Shaping a nanobody against a putative pterin-4-alpha-carbinolamine dehydratase

A protein surface that mixes charged side chains, exposed backbone and a few hydrophobic groups poses a chemical problem: a binder has to cover it while replacing the hydrogen bonds that water supplied. The target here, the putative pterin-4-alpha-carbinolamine dehydratase of a Candidatus Woesearchaeota archaeon, presented such a site across a helix, nearby strands and adjoining loops. All structures and binding effects described here were computed predictions, and none was measured.

Target sequence: MMEHLSIKEIHDRLAELEGWEMHGSEIVKDFEFEDSKKAIEFANKVAEEAERQHHHPSINIRYNKVMITLTTHDANGLTYMDFKLARVIEQLV

Starting nanobody: EVQLVESGGGLVQPGGSLTLSCAASGFTFSDSHMAWYRQAPGKKRELVAGISTGGHKYYMDSVKGRFTISRDNAKNSVYLQMNSLRAEDTAVYYCATDDPYDEDDTVVWGQGTLVTVSS

In silico complex, binder last:
Amino acid sequence: MMEHLSIKEIHDRLAELEGWEMHGSEIVKDFEFEDSKKAIEFANKVAEEAERQHHHPSINIRYNKVMITLTTHDANGLTYMDFKLARVIEQLV
Amino acid sequence: EVQLVESGGGLVQPGGSLTLSCAASGFTFSDSHMAWYRQAPGKKRELVAGISTGGHKYYMDSVKGRFTISRDNAKNSVYLQMNSLRAEDTAVYYCATDDPYDEDDTVVWGQGTLVTVSS
């Protein structure tokens, strides 16, 4: 679905996740790992899942930290696809 | 017509407290999710807190433990109690809801109330 979610839908989805924040039309979460090797391994798993889902986050790696940002540009906001990917990303930690 | 009017903003020192209020009209308030957003100069508007029809609450991580959202359905009002305020909380705060009369669930915003946290 290419239409952005309502406030209610976003709120319900955020309540099911841990540590994701809404900034502008995006959701963002920071992940921290023991070292940069673990951070890069996580980032690679995220990229593989993004390819499988055909939906791509912004992935920012800073030493042992990875910031994941999700939005749907075609919808000018958040869609179900952003939350679907976020949920799987939580499983890759 | 859906209308939201915020009040309660002002100048406060770090560590201080403010209560924001939002008066709603033109829709069945008790059937609507309500939210507070904020926008600092040069930054994107961000979701601060939300409250469901049943009273379930969401907070962004940076305000958890400091801010409390609440609603009073009898007064058609939603509140944001802000404690332990920090400089980074400086922003225009907006009350928001989904327009129940719009097929695309367009977000309705108030005009905002300015909160300035400065020593």
């Amino acid at each position: 679905m290419m239409e952005h979610l309502s406030i209610k839908e976003i709120h319900d989805r955020l309540a099911e996740l841990e540590g994701w924040e809404m900034h502008g039309s995006e959701i963002v979460k920071d992940f921290e790992f023991e070292d940069s090797k673990k951070a890069i391994e996580f980032a690679n798993k995220v990229a593989e899942e993004a390819e499988r889902q055909h939906h791509h986050p912004s992935i920012n790696i800073r030493y042992n930290k990875v910031m994941i940002t999700l939005t749907t540009h075609d919808a000018n906001g958040l869609t179900y696809m952003d939350f679907k990917l976020a949920r799987v990303i939580e499983q890759l930690v | 017509e859906v209308q939201l009017v915020e009040s309660g903003g002002g100048l406060v020192q770090p560590g201080g407290s403010l209560t924001l209020s939002c008066a709603a009209s033109g829709f069945t308030f008790s059937d609507s999710h309500m939210a507070w957003y904020r926008q600092a100069p040069g930054k994107k508007r961000e979701l601060v807190a939300g409250i469901s029809t049943g009273g379930h609450k969401y907070y962004m991580d940076s305000v958890k433990g400091r801010f409390t959202i609440s609603r009073d359905n009898a007064k058609n009002s939603v509140y944001l109690q802000m404690n332990s305020l920090r400089a980074e909380d400086t922003a225009v705060y907006y009350c928001a809801t989904d327009d129940p009369y719009d097929e695309d669930d367009t977000v309705v915003w108030g005009q905002g109330t300015l909160v300035t946290v400065s020593s």

Residues are numbered sequentially along each chain, not by an antibody scheme. In the starting model, the nanobody's framework residues Arg45 and Leu47 paired backbone to backbone with target Gly24 and Met22, and its Lys44 formed a salt bridge with target Glu26. His33 in CDR1 and Tyr58 in CDR2 lay against the helix, while CDR3 met target Ser6, Ile7 and Lys8. Every change was made in the nanobody, and each design was compared with its parent sequence, the best up to that point.

The first design carried V107I, at a CDR3 valine that rested against target Ile7. Predicted affinity fell. Isoleucine kept that contact and also reached target His4, so touching more of the target was not enough. The extra methyl group may have fitted awkwardly.

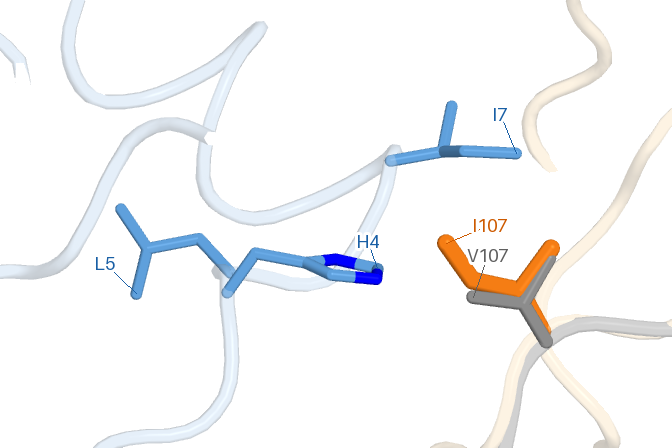
V107I is shown with the old side chain in gray, overlaid on the new pose, the new side chain in orange, and target His4, Leu5 and Ile7 in blue. Throughout, dashed lines are the polar contacts of just the one model drawn; the text counts only contacts that most of the models share.

H56S replaced a CDR2 histidine that only grazed target Ala15. Predicted binding was improved, and this design became the parent sequence. Ser56 made no lasting contact, but framework Glu46 gained a hydrogen bond to target His23. Removing a bulky, little-used ring may have let the nanobody settle differently.

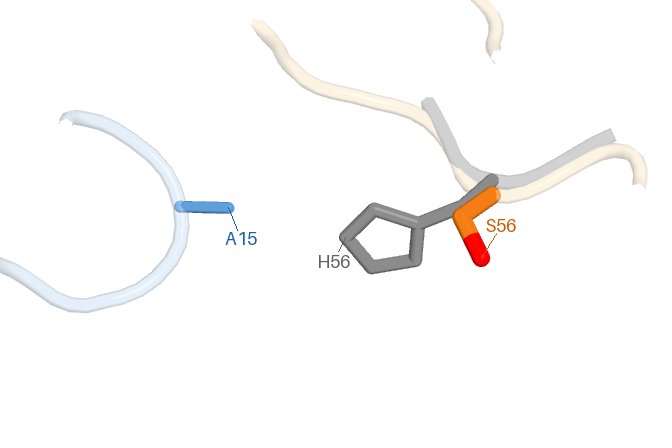
H56S is shown beside target Ala15.

D98Y altered a CDR3 aspartate that lay against target Ser6 and Ile7 and hydrogen-bonded to the backbone of Ile7 and Lys8. Predicted affinity decreased sharply, and the complex could not be modelled reliably. Backbone NH groups at the start of a helix lack partners within it, and the compact carboxylate probably satisfied them as tyrosine could not.

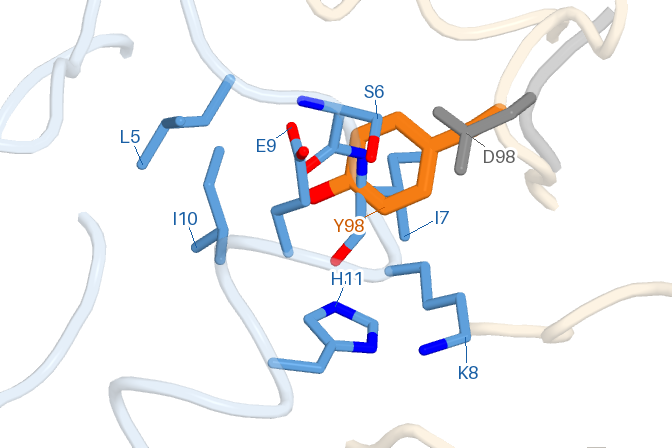
D98Y is overlaid on the parent pose, with target residues Leu5 through His11.

V107M put a longer, flexible side chain in place of the valine touching target Ile7. The design ranked lower. Methionine still met Ile7, and nanobody Tyr58 picked up a contact with target His11. The contacts did not explain the loss, although the isoleucine result also suggested that valine was already large enough.

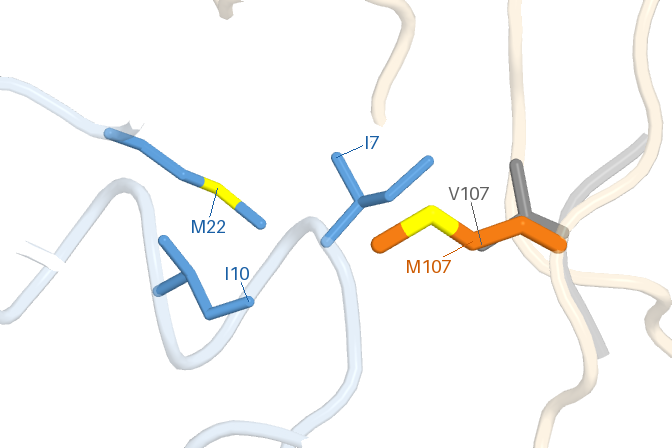
V107M is shown with target Ile7, Ile10 and Met22.

D104R reversed the charge of a CDR3 aspartate that sat near the similarly negative target Glu3. Predicted binding was greatly reduced. No dependable pose emerged, even though simple electrostatics would have favored the swap. Perhaps aspartate supported the loop's shape, or arginine was too long to be accommodated.

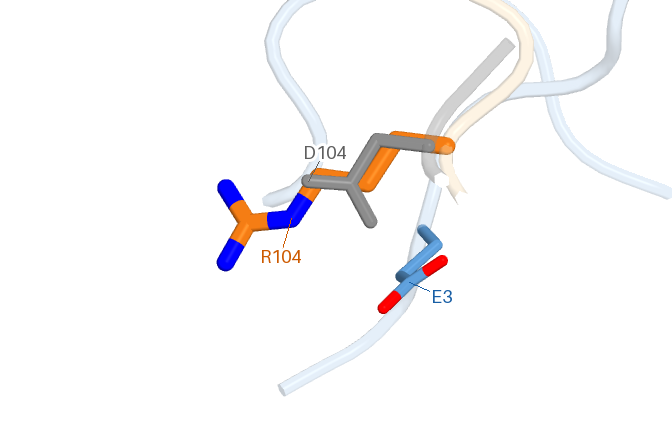
D104R is overlaid on the parent pose near target Glu3.

G50N/D98T changed both a CDR2 glycine that brushed target His11 and the aspartate bonded to the start of the helix. Predicted affinity fell steeply, and the nanobody's placement became uncertain. Loss of the carboxylate was a plausible cause, but this design could not separate the two changes.

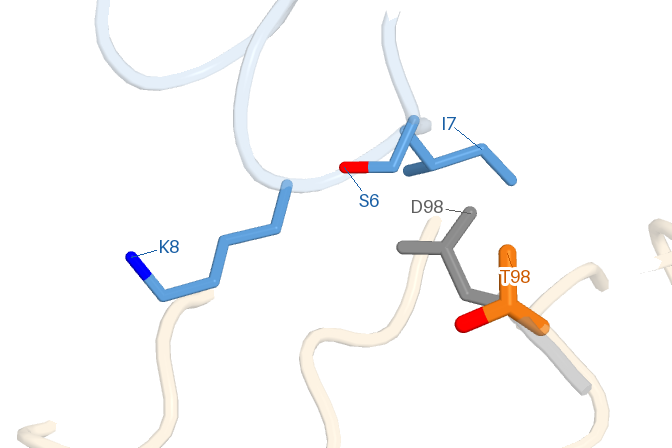
The D98T change is overlaid on the parent pose with target Ser6, Ile7 and Lys8.

G50F placed an aromatic ring where glycine had made only glancing contact with target His11. The modelled interface deteriorated. Phe50 did lie against His11, but that contact apparently did not repay the loss of the space or backbone freedom that glycine allowed.

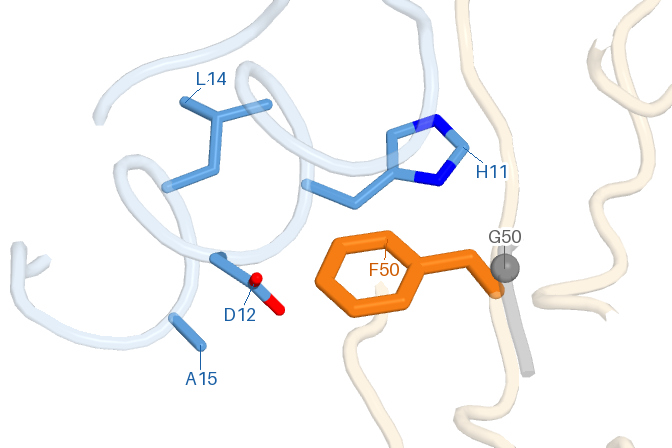
G50F is shown with target His11, Asp12, Leu14 and Ala15.

E103D shortened a CDR3 glutamate that had no persistent contact with the target. Predicted binding was essentially unchanged, and the parent sequence was kept. Aspartate likewise found no partner, consistent with a conservative change outside the contact surface.

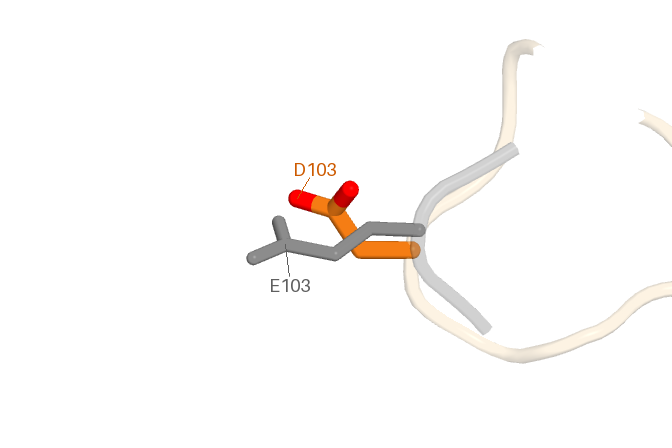
E103D is shown with no target residue close enough to draw.

G50N/V107L combined changes at the glycine bordering target His11 and the valine resting on target Ile7. This design ranked far lower and gave no trustworthy pose. Both changes added bulk where other enlargements had been unfavorable, so either or both could have been responsible.

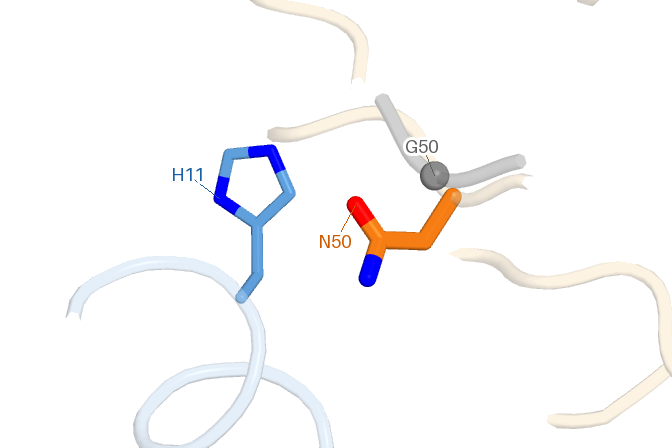
The G50N change is shown beside target His11.

D105F/V107L replaced two CDR3 residues, the aspartate against target Ser6 and the valine against target Ile7. Predicted affinity decreased. Phenylalanine and leucine kept those respective contacts, while nanobody Glu46 lost its hydrogen bond to target His23. The added hydrophobic bulk seemed to find no new partner, though neither change could be blamed individually.

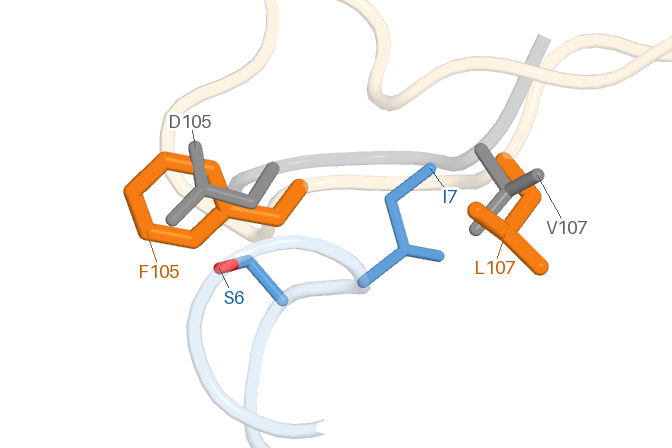
D105F/V107L is shown with target Ser6 and Ile7.

D105N exchanged the same aspartate, next to target Ser6, for its neutral amide. Predicted affinity rose, and the change joined H56S in the parent sequence. Asn105 retained the Ser6 contact, added one with target Leu5 and hydrogen-bonded to the backbone of target His4. Asparagine has nearly the shape of aspartate but can donate a hydrogen bond to a backbone carbonyl, which likely explained the gain.

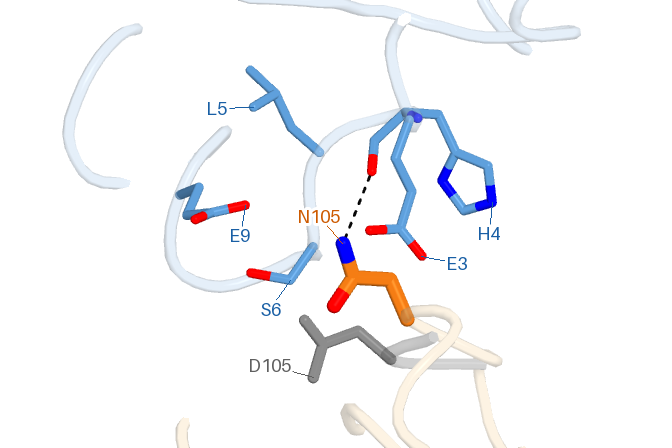
D105N is shown with target Glu3, His4, Leu5, Ser6 and Glu9.

D98S substituted a small hydroxyl for the carboxylate that held the backbone of target Ile7 and Lys8. The modelled interface deteriorated severely. Serine kept the hydrogen bond to Ile7 but lost the one to Lys8 and the close fit against Ser6 and Ile7, and nanobody Asn105 no longer rested on target Leu5. A small polar group apparently did only part of aspartate's job.

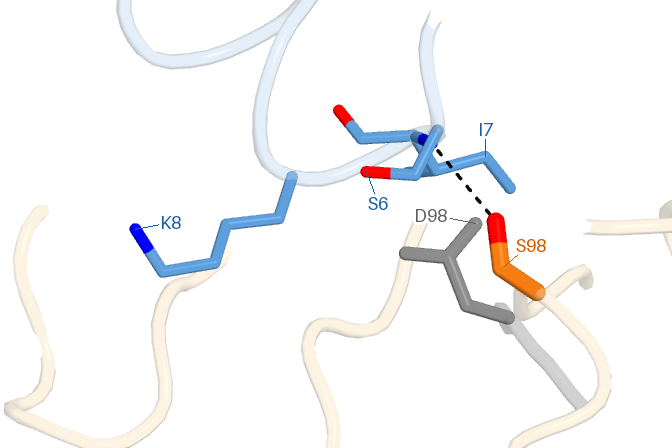
D98S is shown with target Ser6, Ile7 and Lys8.

T97V swapped a hydroxyl for a methyl group in a CDR3 residue that scarcely reached target Ile7. There was a large decrease in predicted affinity. Valine's contact was just as marginal, so the contacts offered no explanation. The hydroxyl may have helped organize the loop beside Asp98.

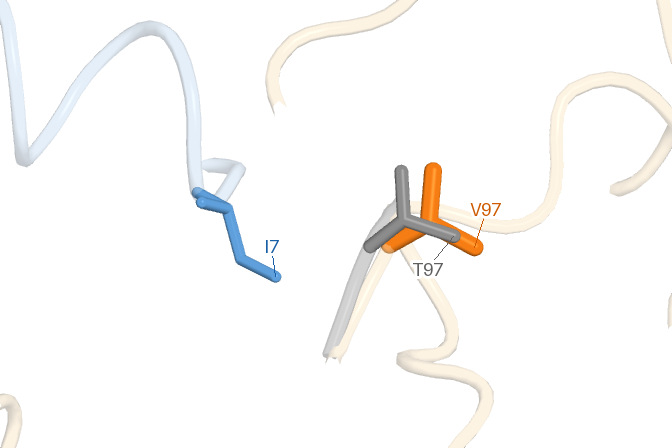
T97V is shown near target Ile7.

G50T introduced a branched polar side chain at the glycine that skimmed target His11. Predicted binding was strongly reduced. Thr50 pressed against His11 and hydrogen-bonded to it, but the nanobody shifted. Its Ala35 and Tyr37 now met target Ile7 and its Glu46 met target Gly24, while its Lys44 lost contact with target His23 and Gly24 and the salt bridge to Glu26. The local gain seemed to come at the expense of the framework's hold.

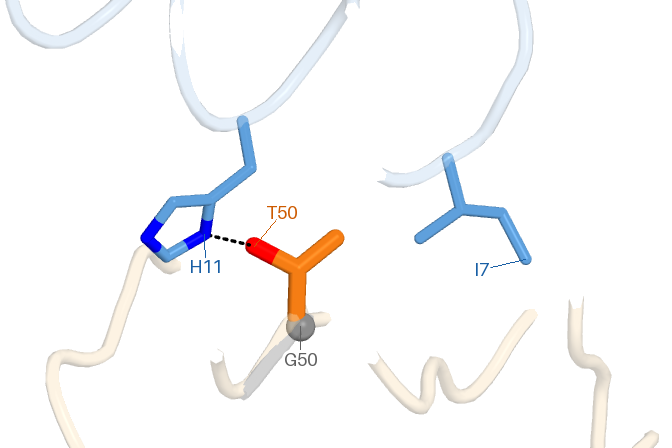
G50T is shown with target Ile7 and His11, with the parent overlaid on the new pose.

G50Y put tyrosine at that same glycine, on the fringe of target His11. The design ranked much lower. Tyr50 contacted target Ile7 and His11, while nanobody His33 traded His11 for Ile7 and nanobody Tyr58 lost target Leu14. The ring probably disturbed its neighbors. Size alone did not set the penalty, however, since phenylalanine had cost less than the smaller threonine.

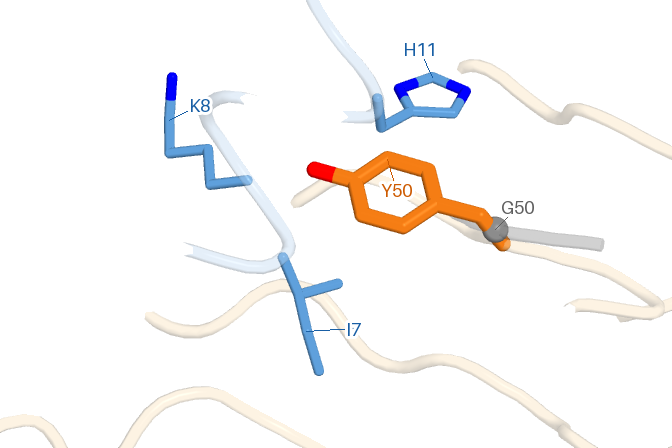
G50Y is shown with target Ile7, Lys8 and His11.

D98Y was made again, now in the parent sequence containing Asn105, replacing the aspartate bonded to the backbone of target Ile7 and Lys8. Predicted affinity again fell sharply, with no reliable placement of the nanobody. The added hydrogen bond from Asn105 apparently could not compensate.

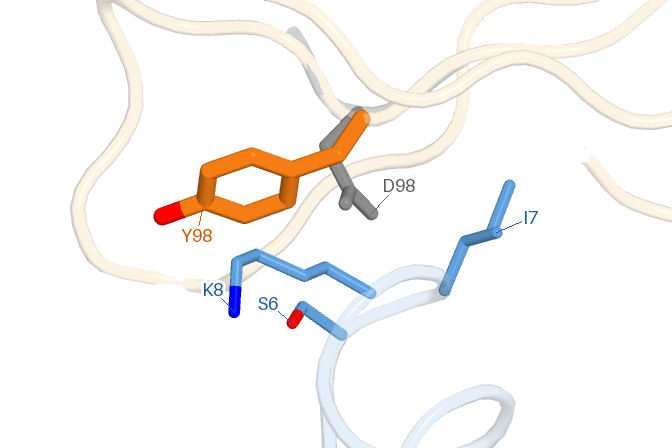
D98Y is overlaid on the parent pose with target Ser6, Ile7 and Lys8.

S32Y/K57V changed a CDR1 serine with no regular target contact and a CDR2 lysine that lightly touched target His11. Predicted affinity increased, and both changes entered the parent sequence. Tyr32 made no sustained contact and Val57 still only brushed His11, but the backbone of nanobody Ser56 gained a hydrogen bond to that histidine. The benefit may have come from an adjusted loop conformation, and it could not be assigned to either change alone.

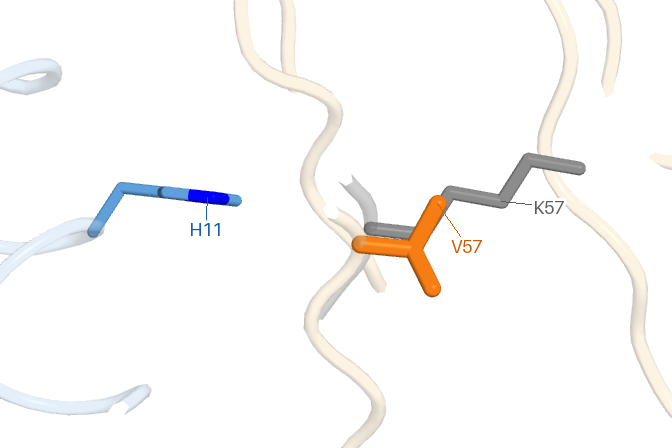
The K57V change is shown beside target His11.

D98F set a nonpolar ring in place of the aspartate that contacted target Ser6, Ile7 and Lys8. Predicted binding was greatly reduced, and no convincing pose was found. Phenylalanine's side chain cannot replace the carboxylate's hydrogen bonds, so the result supported the view that aspartate capped the target helix.

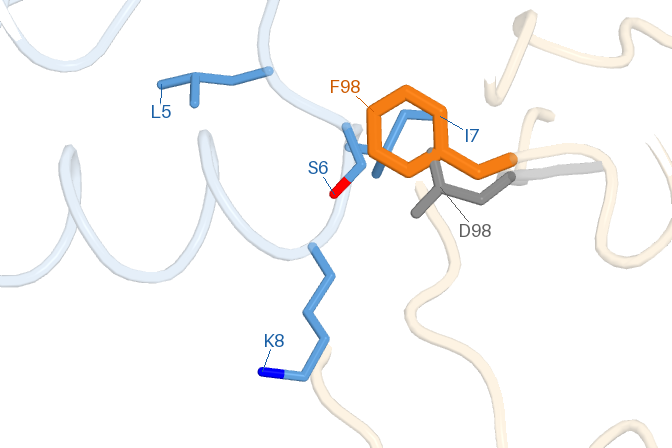
D98F is overlaid on the parent pose with target Leu5, Ser6, Ile7 and Lys8.

The best design overall carried S32Y/H56S/K57V/D105N. It ranked far higher than the starting nanobody, and its interface was predicted with confidence. That model also showed hydrogen bonds from nanobody His33 to target Asp12 and from the backbone of nanobody Asp104 to target His4.

Final nanobody: EVQLVESGGGLVQPGGSLTLSCAASGFTFSDYHMAWYRQAPGKKRELVAGISTGGSVYYMDSVKGRFTISRDNAKNSVYLQMNSLRAEDTAVYYCATDDPYDEDNTVVWGQGTLVTVSS

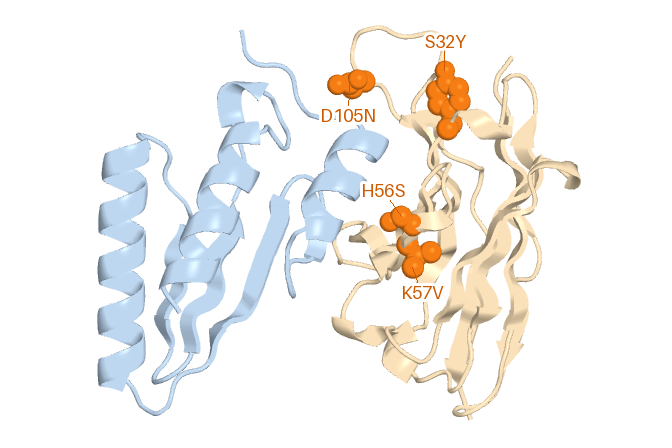
The whole final complex is shown with the target in pale blue, the nanobody in pale orange and the side chains that differ from the start as orange spheres.

Taken together, the predictions favored a binder that satisfied the target's exposed backbone. In CDR3, that meant aspartate at 98 for the start of the helix and asparagine at 105 for the backbone of target His4, with a compact valine at 107 against target Ile7. The best model also retained the backbone pairing of nanobody Arg45 and Leu47, the Lys44 salt bridge, and the rings of His33 and Tyr58 against the helix, although none of those positions was varied. At the margins, the predictions favored serine at 56 and, as a pair, tyrosine at 32 with valine at 57.

The predictions also favored keeping nanobody Gly50, Thr97 and Asp104, despite their modest or seemingly unfavorable contacts. They argued against adding a side chain at 50, enlarging 107, placing valine at 97 or arginine at 104, and giving up the carboxylate at 98.